# Nanobody mutations against a nitrate reductase

The target is a nitrate reductase from Hyphomicrobiales incertae sedis, and the sequence shown may be one domain of it. The site is a face of beta strands with the loops that border it.

Target sequence: MGLFSLGRRREPRNAELSRRIAAEVRTLLELAEEDAVSISQIDCGDAACAGGAETIILVMRKGQRTKAAKIPKAMHLVEDGDIEAGLKVLR

Starting nanobody (VHH, 114 residues): QVQLVESGGGLVQAGGSLRLSCAASGSTISNDLVGWYRQAPGKQRELVAAINSRGGTIYADSVKGRFTLSRDNAKNTVYLQMNSLKPEDTAVYYCNVIGSEQYWGQGTQVTVSS

In silico complex, binder last:
Amino acid sequence: MGLFSLGRRREPRNAELSRRIAAEVRTLLELAEEDAVSISQIDCGDAACAGGAETIILVMRKGQRTKAAKIPKAMHLVEDGDIEAGLKVLR
Amino acid sequence: QVQLVESGGGLVQAGGSLRLSCAASGSTISNDLVGWYRQAPGKQRELVAAINSRGGTIYADSVKGRFTLSRDNAKNTVYLQMNSLKPEDTAVYYCNVIGSEQYWGQGTQVTVSS
């Protein structure tokens, strides 16, 4: 009975979340294939950040200085609006 | 006006240790997110370790258990203690500070020989 349940859903992993955020960043910034995006999460230790963590976005364009943004939310709480706001420092 | 000065890099044998310093001038960084990143020739810059204002830390899997990050707010400095160094740790190490504004240092070279 349990093995036939196709509706069971796994919680998103940080790897899946980071991939999704990175894809959105690449699209919005129109990054080339040789450009790189790295997404990381760092623990805040309490309620100082939403979800107890903050998300770091690193954008590495060939021949340009590396740019970074910080979103004071755990990855699973990051919304499109947060990414768009961070883009201003990443362009 | 804020400047970040990385120091402590150099040439060391595999298995050795180095301590990197990121000293800030022109502004207090005690409330900021401070990170160490590294870039080896031909590779992308990657996060090594970061410490936030609440003392939370993150480490890359490749350095966990070998590297320790600490903050000395009285000296406005963040340290990266690197133990059990491997040739694969060879890179330029950059300090990054994110607060009300964002700053990068110019980098310090770490070379680990076998």

All structures and binding effects here are computed rather than measured, and may be mistaken. Numbering is sequential along each chain, not by an antibody scheme.

At the start, the binder's L33 (CDR1), N52 and I58 (both CDR2) gather around target I42, while binder R54 forms a salt bridge with target D46. In CDR3, I98 and Q102 lie along the target strand carrying A68 and K70. Framework residues Y37, R45 and W104 cover target L58 and T66.

Each candidate is made from and compared with the reference, meaning the best design so far.

## N52D/I98M

Predicted engagement of the target wanes with N52D/I98M. In the reference, binder N52 rests on target I42 and hydrogen-bonds to the D43 backbone, while binder I98 lies against target A68 and K70. The candidate has no reliable pose. Aspartate may be repelled by the acidic surroundings, and flexible methionine may fit less snugly, but their effects cannot be separated.

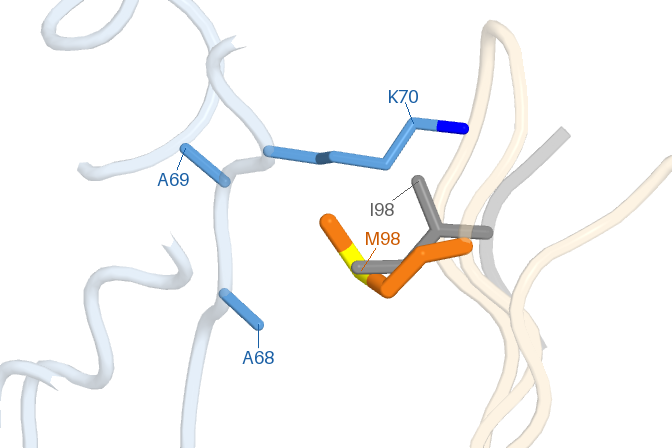
I98M near target A68, A69 and K70, overlaid on the reference pose, with the old side chain gray, the new one orange and target residues blue. Each close-up shows one of several predicted models, with close polar atoms joined by dashes; only those that persist from model to model count as bonds in the text.

## T57P/I98T

With T57P/I98T, interaction with the target is expected to be disfavoured. Binder T57 only grazes target I42, whereas binder I98 sits against target A68 and K70, and the candidate cannot be placed with confidence. Threonine at 98 offers less nonpolar surface, and proline may strain the CDR2 backbone, so either could contribute.

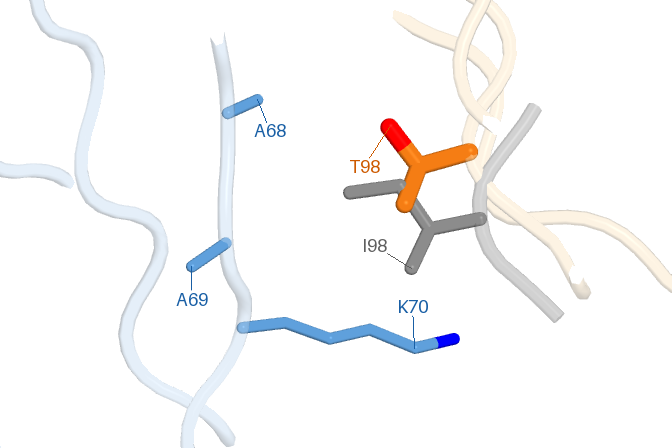
I98T beside target A68, A69 and K70.

## R54K/T57D

R54K/T57D makes for an essentially unchanged binder in the prediction. Binder R54 touches target C44 and A48 and pairs with D46; the lysine instead lies against G45 and D46 without a salt bridge. Binder position 57 skims target I42 either way. The salt bridge therefore seems dispensable, perhaps because water competes for charges at this loop. Neither mutation is kept.

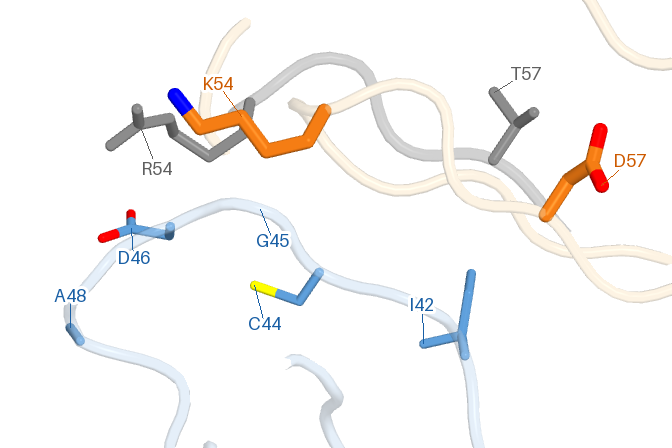
R54K/T57D with target I42, C44, G45, D46 and A48.

## G56L

The G56L mutant is predicted to bind about as the reference does. Binder G56 hardly reaches target I42 and D43, whereas leucine settles against D43 and C44. Binder Q102 also picks up target K67. The added contacts bring no evident benefit, and the reference stays.

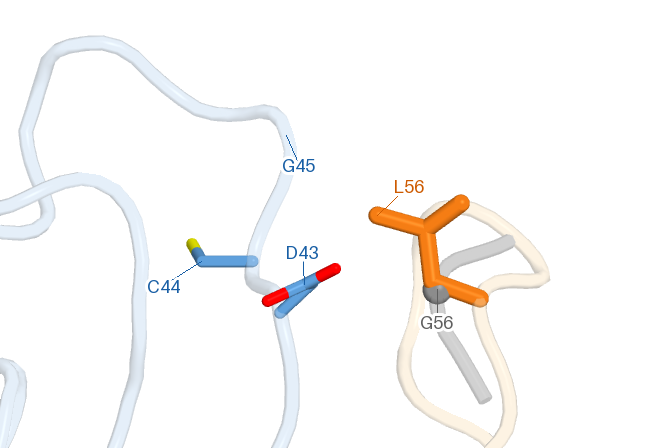
G56L beside target D43, C44 and G45.

## N52F

Modelled engagement weakens with N52F. No dependable pose emerges to replace the asparagine's contact with target I42 and its hydrogen bond to the D43 backbone. A phenyl ring cannot make that bond and is probably too bulky for a position so close to the target's main chain.

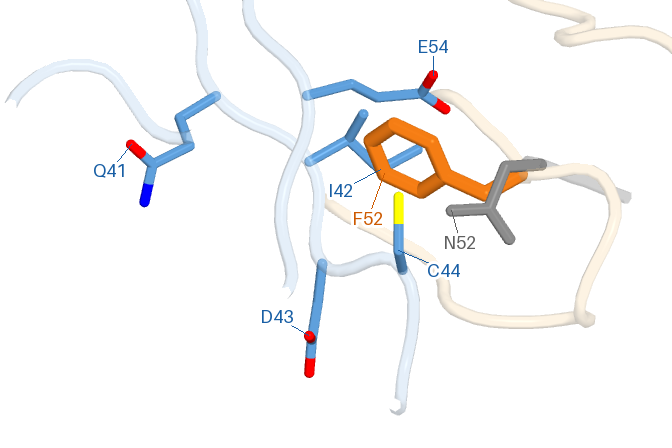
N52F overlaid on the reference pose, among target Q41, I42, D43, C44 and E54.

## I98Q

Under I98Q, interaction is predicted to be disfavoured. The isoleucine lies against target A68 and K70, while the glutamine candidate's placement is uncertain. This single mutation isolates position 98, and suggests that the target's alanine methyl and lysine hydrocarbon stem prefer a branched nonpolar partner to an amide.

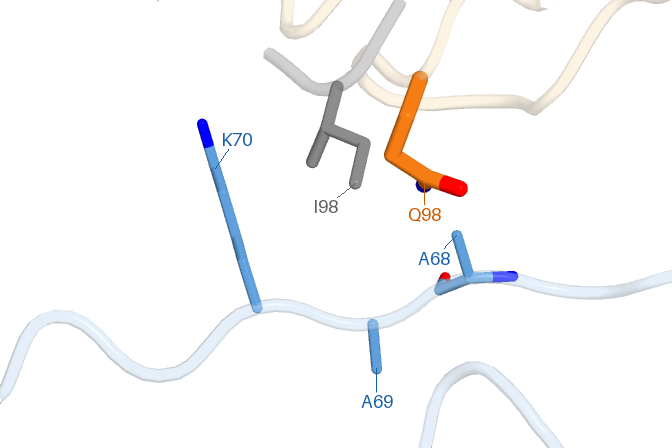
I98Q facing target A68, A69 and K70.

## L33R/I98T

L33R/I98T makes for a worse predicted binder. Binder L33 nestles among target I42, I56 and K70, and binder I98 shares the K70 contact. The candidate yields no trustworthy pose. Arginine would bring positive charge to a largely nonpolar patch beside a lysine, though the threonine could also account for the loss.

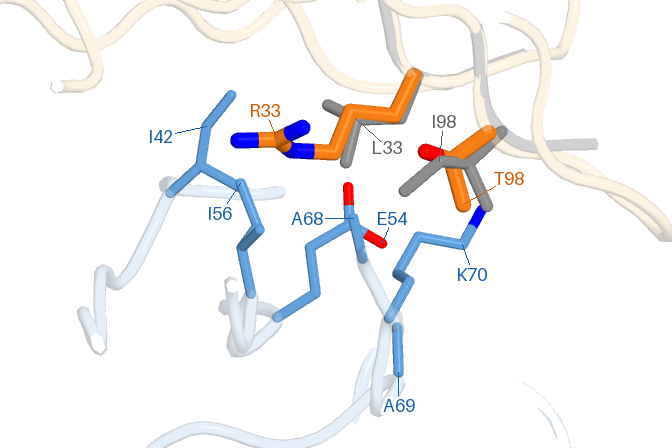
L33R/I98T overlaid on the reference pose, with target I42, E54, I56, A68, A69 and K70.

## I58L

The I58L mutant is expected to bind much as the reference does. Both side chains rest on target I42. They share size and hydrophobicity, so this contact appears indifferent to where the chain branches. The reference keeps I58.

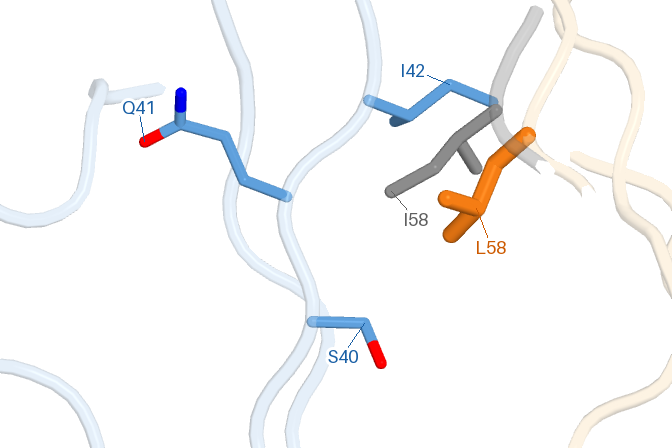
I58L next to target S40, Q41 and I42.

## L33E/I58P

Computed engagement falls with L33E/I58P. Both original residues help cover target I42, with L33 also reaching target I56 and K70, and the candidate finds no convincing pose. Burying glutamate against isoleucines would be costly even with a lysine nearby, and proline may distort the binder's strand. Neither cause is isolated.

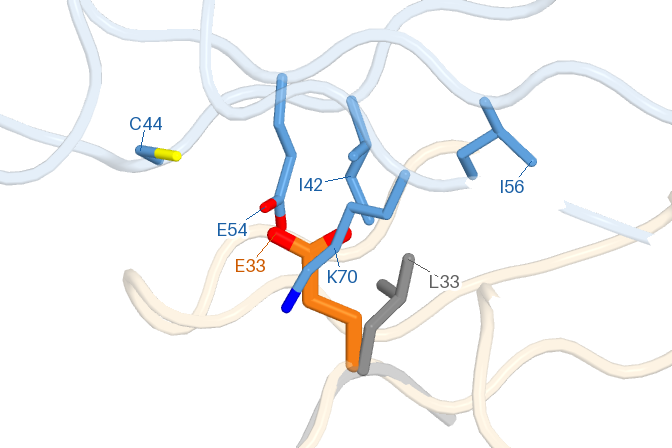
L33E overlaid on the reference pose, near target I42, C44, E54, I56 and K70.

## R54K/I58L

With R54K/I58L, predicted interaction is largely unaffected. This time the lysine retains the salt bridge to target D46, while giving up the arginine's contacts with C44 and A48. Binder L58 covers target I42 as the isoleucine does. Preserving charge and hydrophobicity seems enough to hold level, and neither mutation is carried forward.

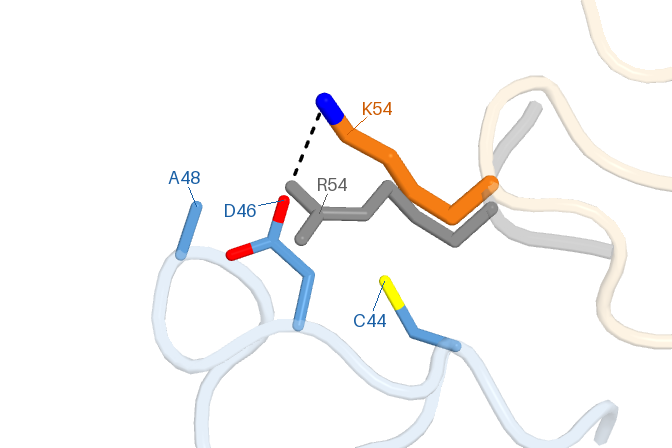
R54K beside target C44, D46 and A48.

## I58D

I58D makes for a poorer binder in the modelling. Binder I58 leans on target I42, and with aspartate there the complex is not reliably placed. Since leucine is tolerated, the likely problem is a short, charged side chain facing a hydrophobic one, possibly compounded by nearby target D43.

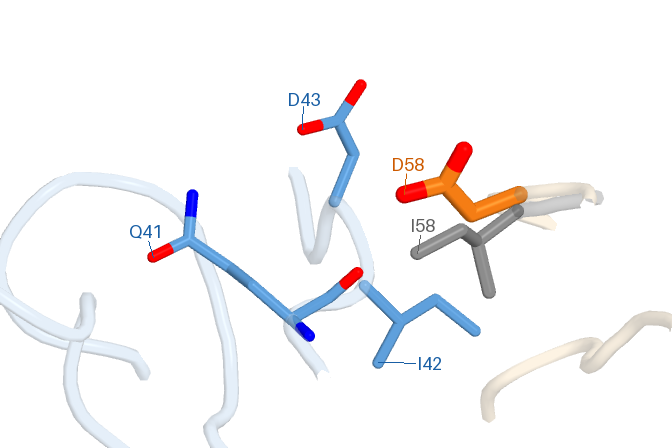
I58D near target Q41, I42 and D43.

## N52Y

The N52Y mutant is predicted to bind less avidly than the reference. Asparagine fits against target I42 and bonds to the D43 backbone, but tyrosine gives no credible pose. Its hydroxyl does not rescue the aromatic ring, which supports the idea that space at binder position 52 is limited.

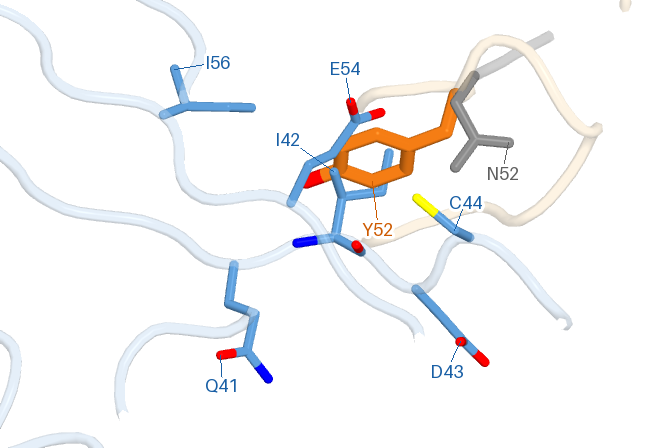
N52Y overlaid on the reference pose, among target Q41, I42, D43, C44, E54 and I56.

## L33I/G56Y

Predicted engagement intensifies with L33I/G56Y. Binder I33 keeps the leucine's contacts with target I56 and K70 and trades I42 for E54. Binder Y56 spreads over target D43, C44 and G45, a stretch the glycine scarcely reaches. Elsewhere, binder I58, I98 and Q102 gain target Q41, A69 and K67, respectively.

A flat ring may cover this loop better than the leucine of G56L, but the benefit could equally come from I33. Both mutations pass into the new reference.

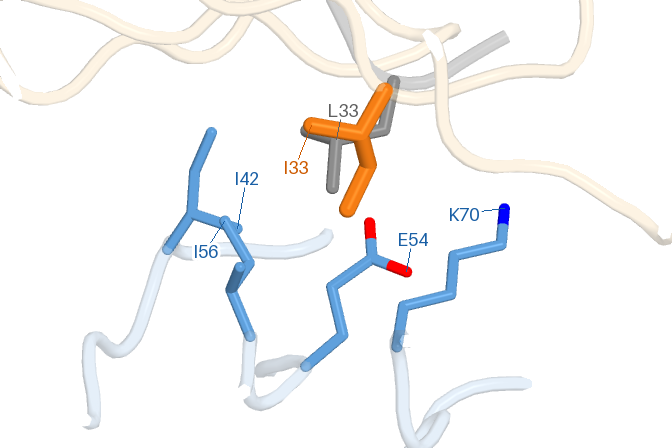
L33I with target I42, E54, I56 and K70.

## A50G

Under A50G, interaction is expected to be strongly disfavoured. Binder A50 only brushes target I42, yet the glycine candidate has no reliable pose. The contacts do not explain so large a loss. The methyl may support neighbouring side chains, or glycine may loosen the start of CDR2.

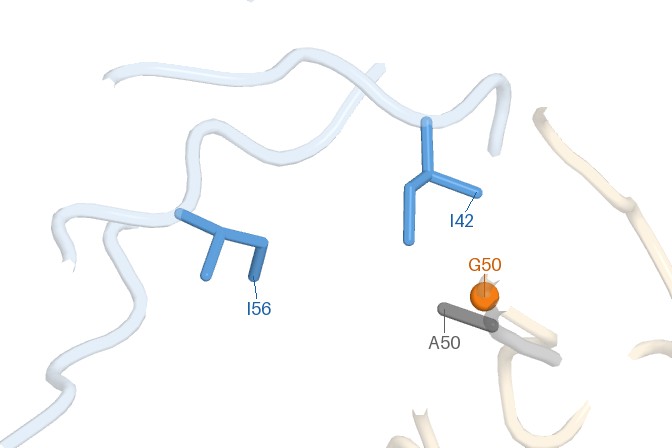
A50G near target I42 and I56.

## I98T/Q102W

I98T/Q102W makes for a far worse predicted binder. In the reference, binder I98 spans target A68, A69 and K70. Binder Q102 touches target K67, A68 and V89 and hydrogen-bonds to the backbones of A68 and V89. The candidate cannot be confidently positioned. Every candidate carrying I98T has lost ground, but always with a second mutation, and here the bulky tryptophan may matter as much.

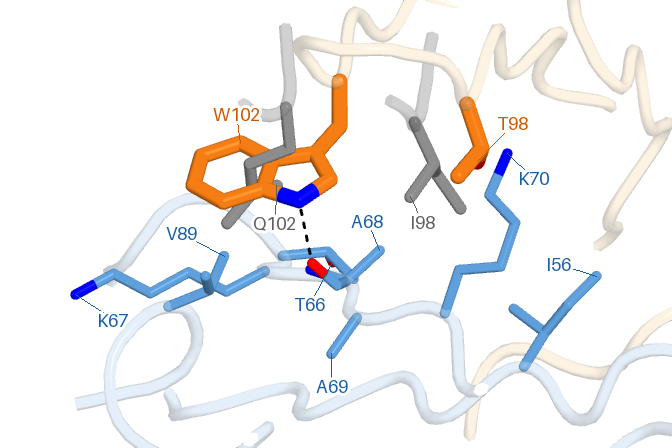
I98T/Q102W with target I56, T66 through K70, and V89.

## N52R/Y56L

The N52R/Y56L mutant is expected to bind far less avidly than the reference. There, binder N52 touches target I42 and hydrogen-bonds to E54 and the D43 backbone, while binder Y56 covers target D43 through G45. The candidate's pose is unresolved. Arginine may be too long despite the acidic neighbours, and removing the tyrosine ring may add to the cost.

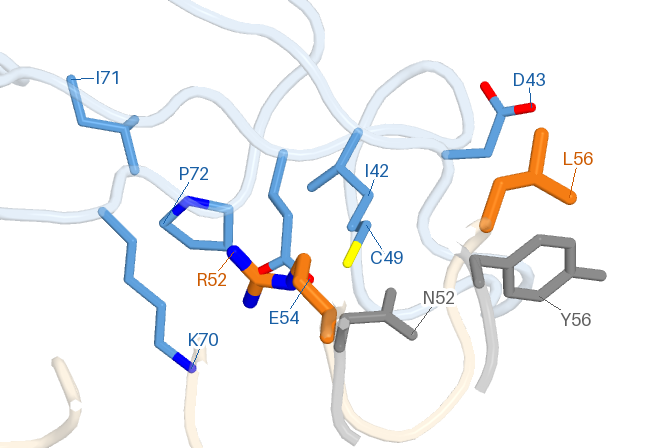
N52R/Y56L overlaid on the reference pose, with target I42, D43, C49, E54, K70, I71 and P72.

## N52S

Modelled engagement strengthens with N52S. Serine preserves the contact with target I42 and the bond to the D43 backbone, but drops the bond to E54. Binder R54 gains target G45, and binder Q102 loses its bond to the target V89 backbone.

A small, neutral hydroxyl plausibly lets CDR2 settle more comfortably, consistent with the setbacks for candidates bearing bulky or charged residues here. N52S joins the reference.

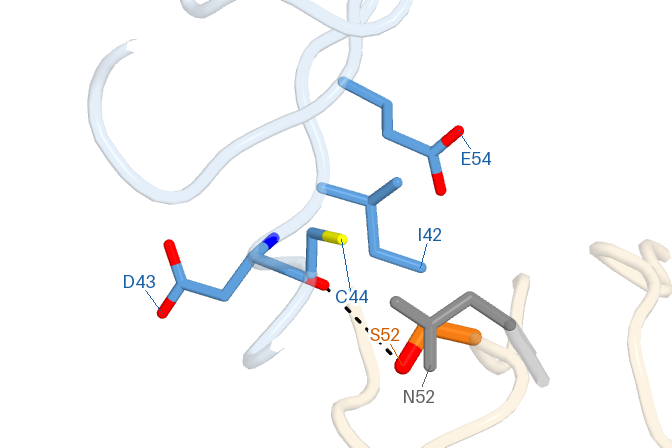
N52S beside target I42, D43, C44 and E54.

## Q102V

With Q102V, interaction is predicted to be favoured. The glutamine lies on target A68, whereas valine meets T66. Binder framework residue Q44 gains hydrogen bonds to the backbones of target E33 and D35, and binder R45 moves from target T66 to M60. Binder I33 lets go of target E54 and K70.

The compact valine may allow the framework to sit closer, so the benefit could arise well away from the mutation. Q102V is carried forward.

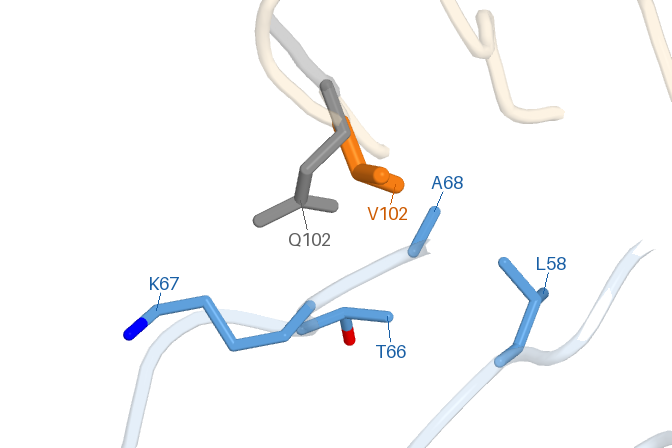
Q102V with target L58, T66, K67 and A68, the earlier binder overlaid on the new pose.

## V102Y

V102Y makes for a much worse binder in the prediction. Tyrosine leaves the valine's partner, target T66, for K67, A68 and V89, and the pose shifts. Binder I33 regains target E54 and K70, and binder R45 regains target T66. However, binder Q44 loses its bonds to the target E33 and D35 backbones and its contact with A36.

The ring's local contacts apparently come at the expense of framework anchoring. The reference keeps V102.

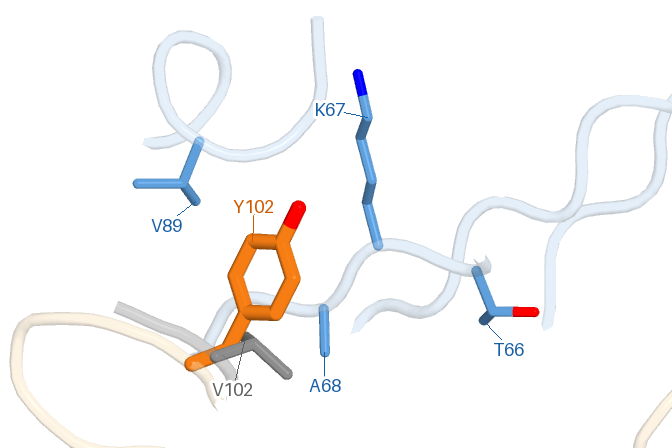
V102Y with target T66, K67, A68 and V89, the earlier binder overlaid on the new pose.

## Final design

The best design is L33I/N52S/G56Y/Q102V. It is predicted to bind far better than the starting nanobody, and its interface is modelled with confidence.

Final sequence: QVQLVESGGGLVQAGGSLRLSCAASGSTISNDIVGWYRQAPGKQRELVAAISSRGYTIYADSVKGRFTLSRDNAKNTVYLQMNSLKPEDTAVYYCNVIGSEVYWGQGTQVTVSS

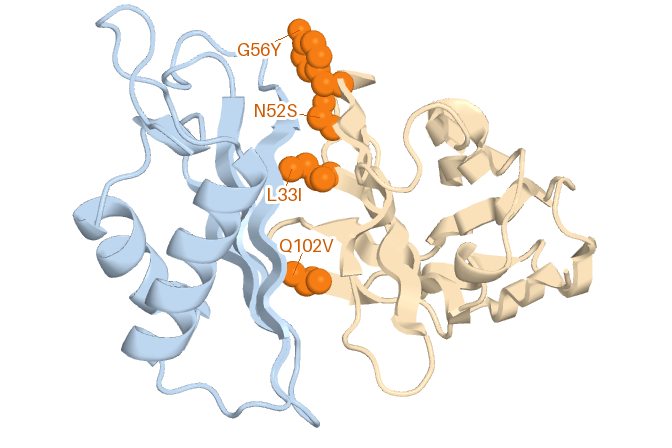
The whole final complex, with the target pale blue, the binder pale orange and the side chains of L33I/N52S/G56Y/Q102V as orange spheres.

## What this target wants from a binder

The predictions favour nonpolar cover for the target's strands. In the final complex, binder I33 meets target I56, binder I58 meets target Q41 and I42, and binder Y37 and I98 meet target L58. Binder I98 also makes a backbone hydrogen bond to target K70. Branched aliphatic side chains suit binder positions 33, 58 and 98.

In CDR2, the predictions favour alanine at 50 and a small, neutral polar residue at 52 against target I42. Tyrosine at 56, introduced together with I33, covers target D43 through G45. Binder position 54 tolerates arginine or lysine in the starting background.

At the other end, they favour compact valine at binder position 102, against target T66. In that pose, binder Q44 bonds to the target E33 and D35 backbones, binder R45 and W104 cover target M60, and binder E101 forms a salt bridge with target R65.

The binder changes to avoid, on these predictions, are aromatic rings at 52 or 102, aspartate at 58, glutamine at 98 and glycine at 50. Charge at 33 or 52, proline at 57 or 58, and threonine or methionine at 98 are also suspect, though each appears only alongside another mutation.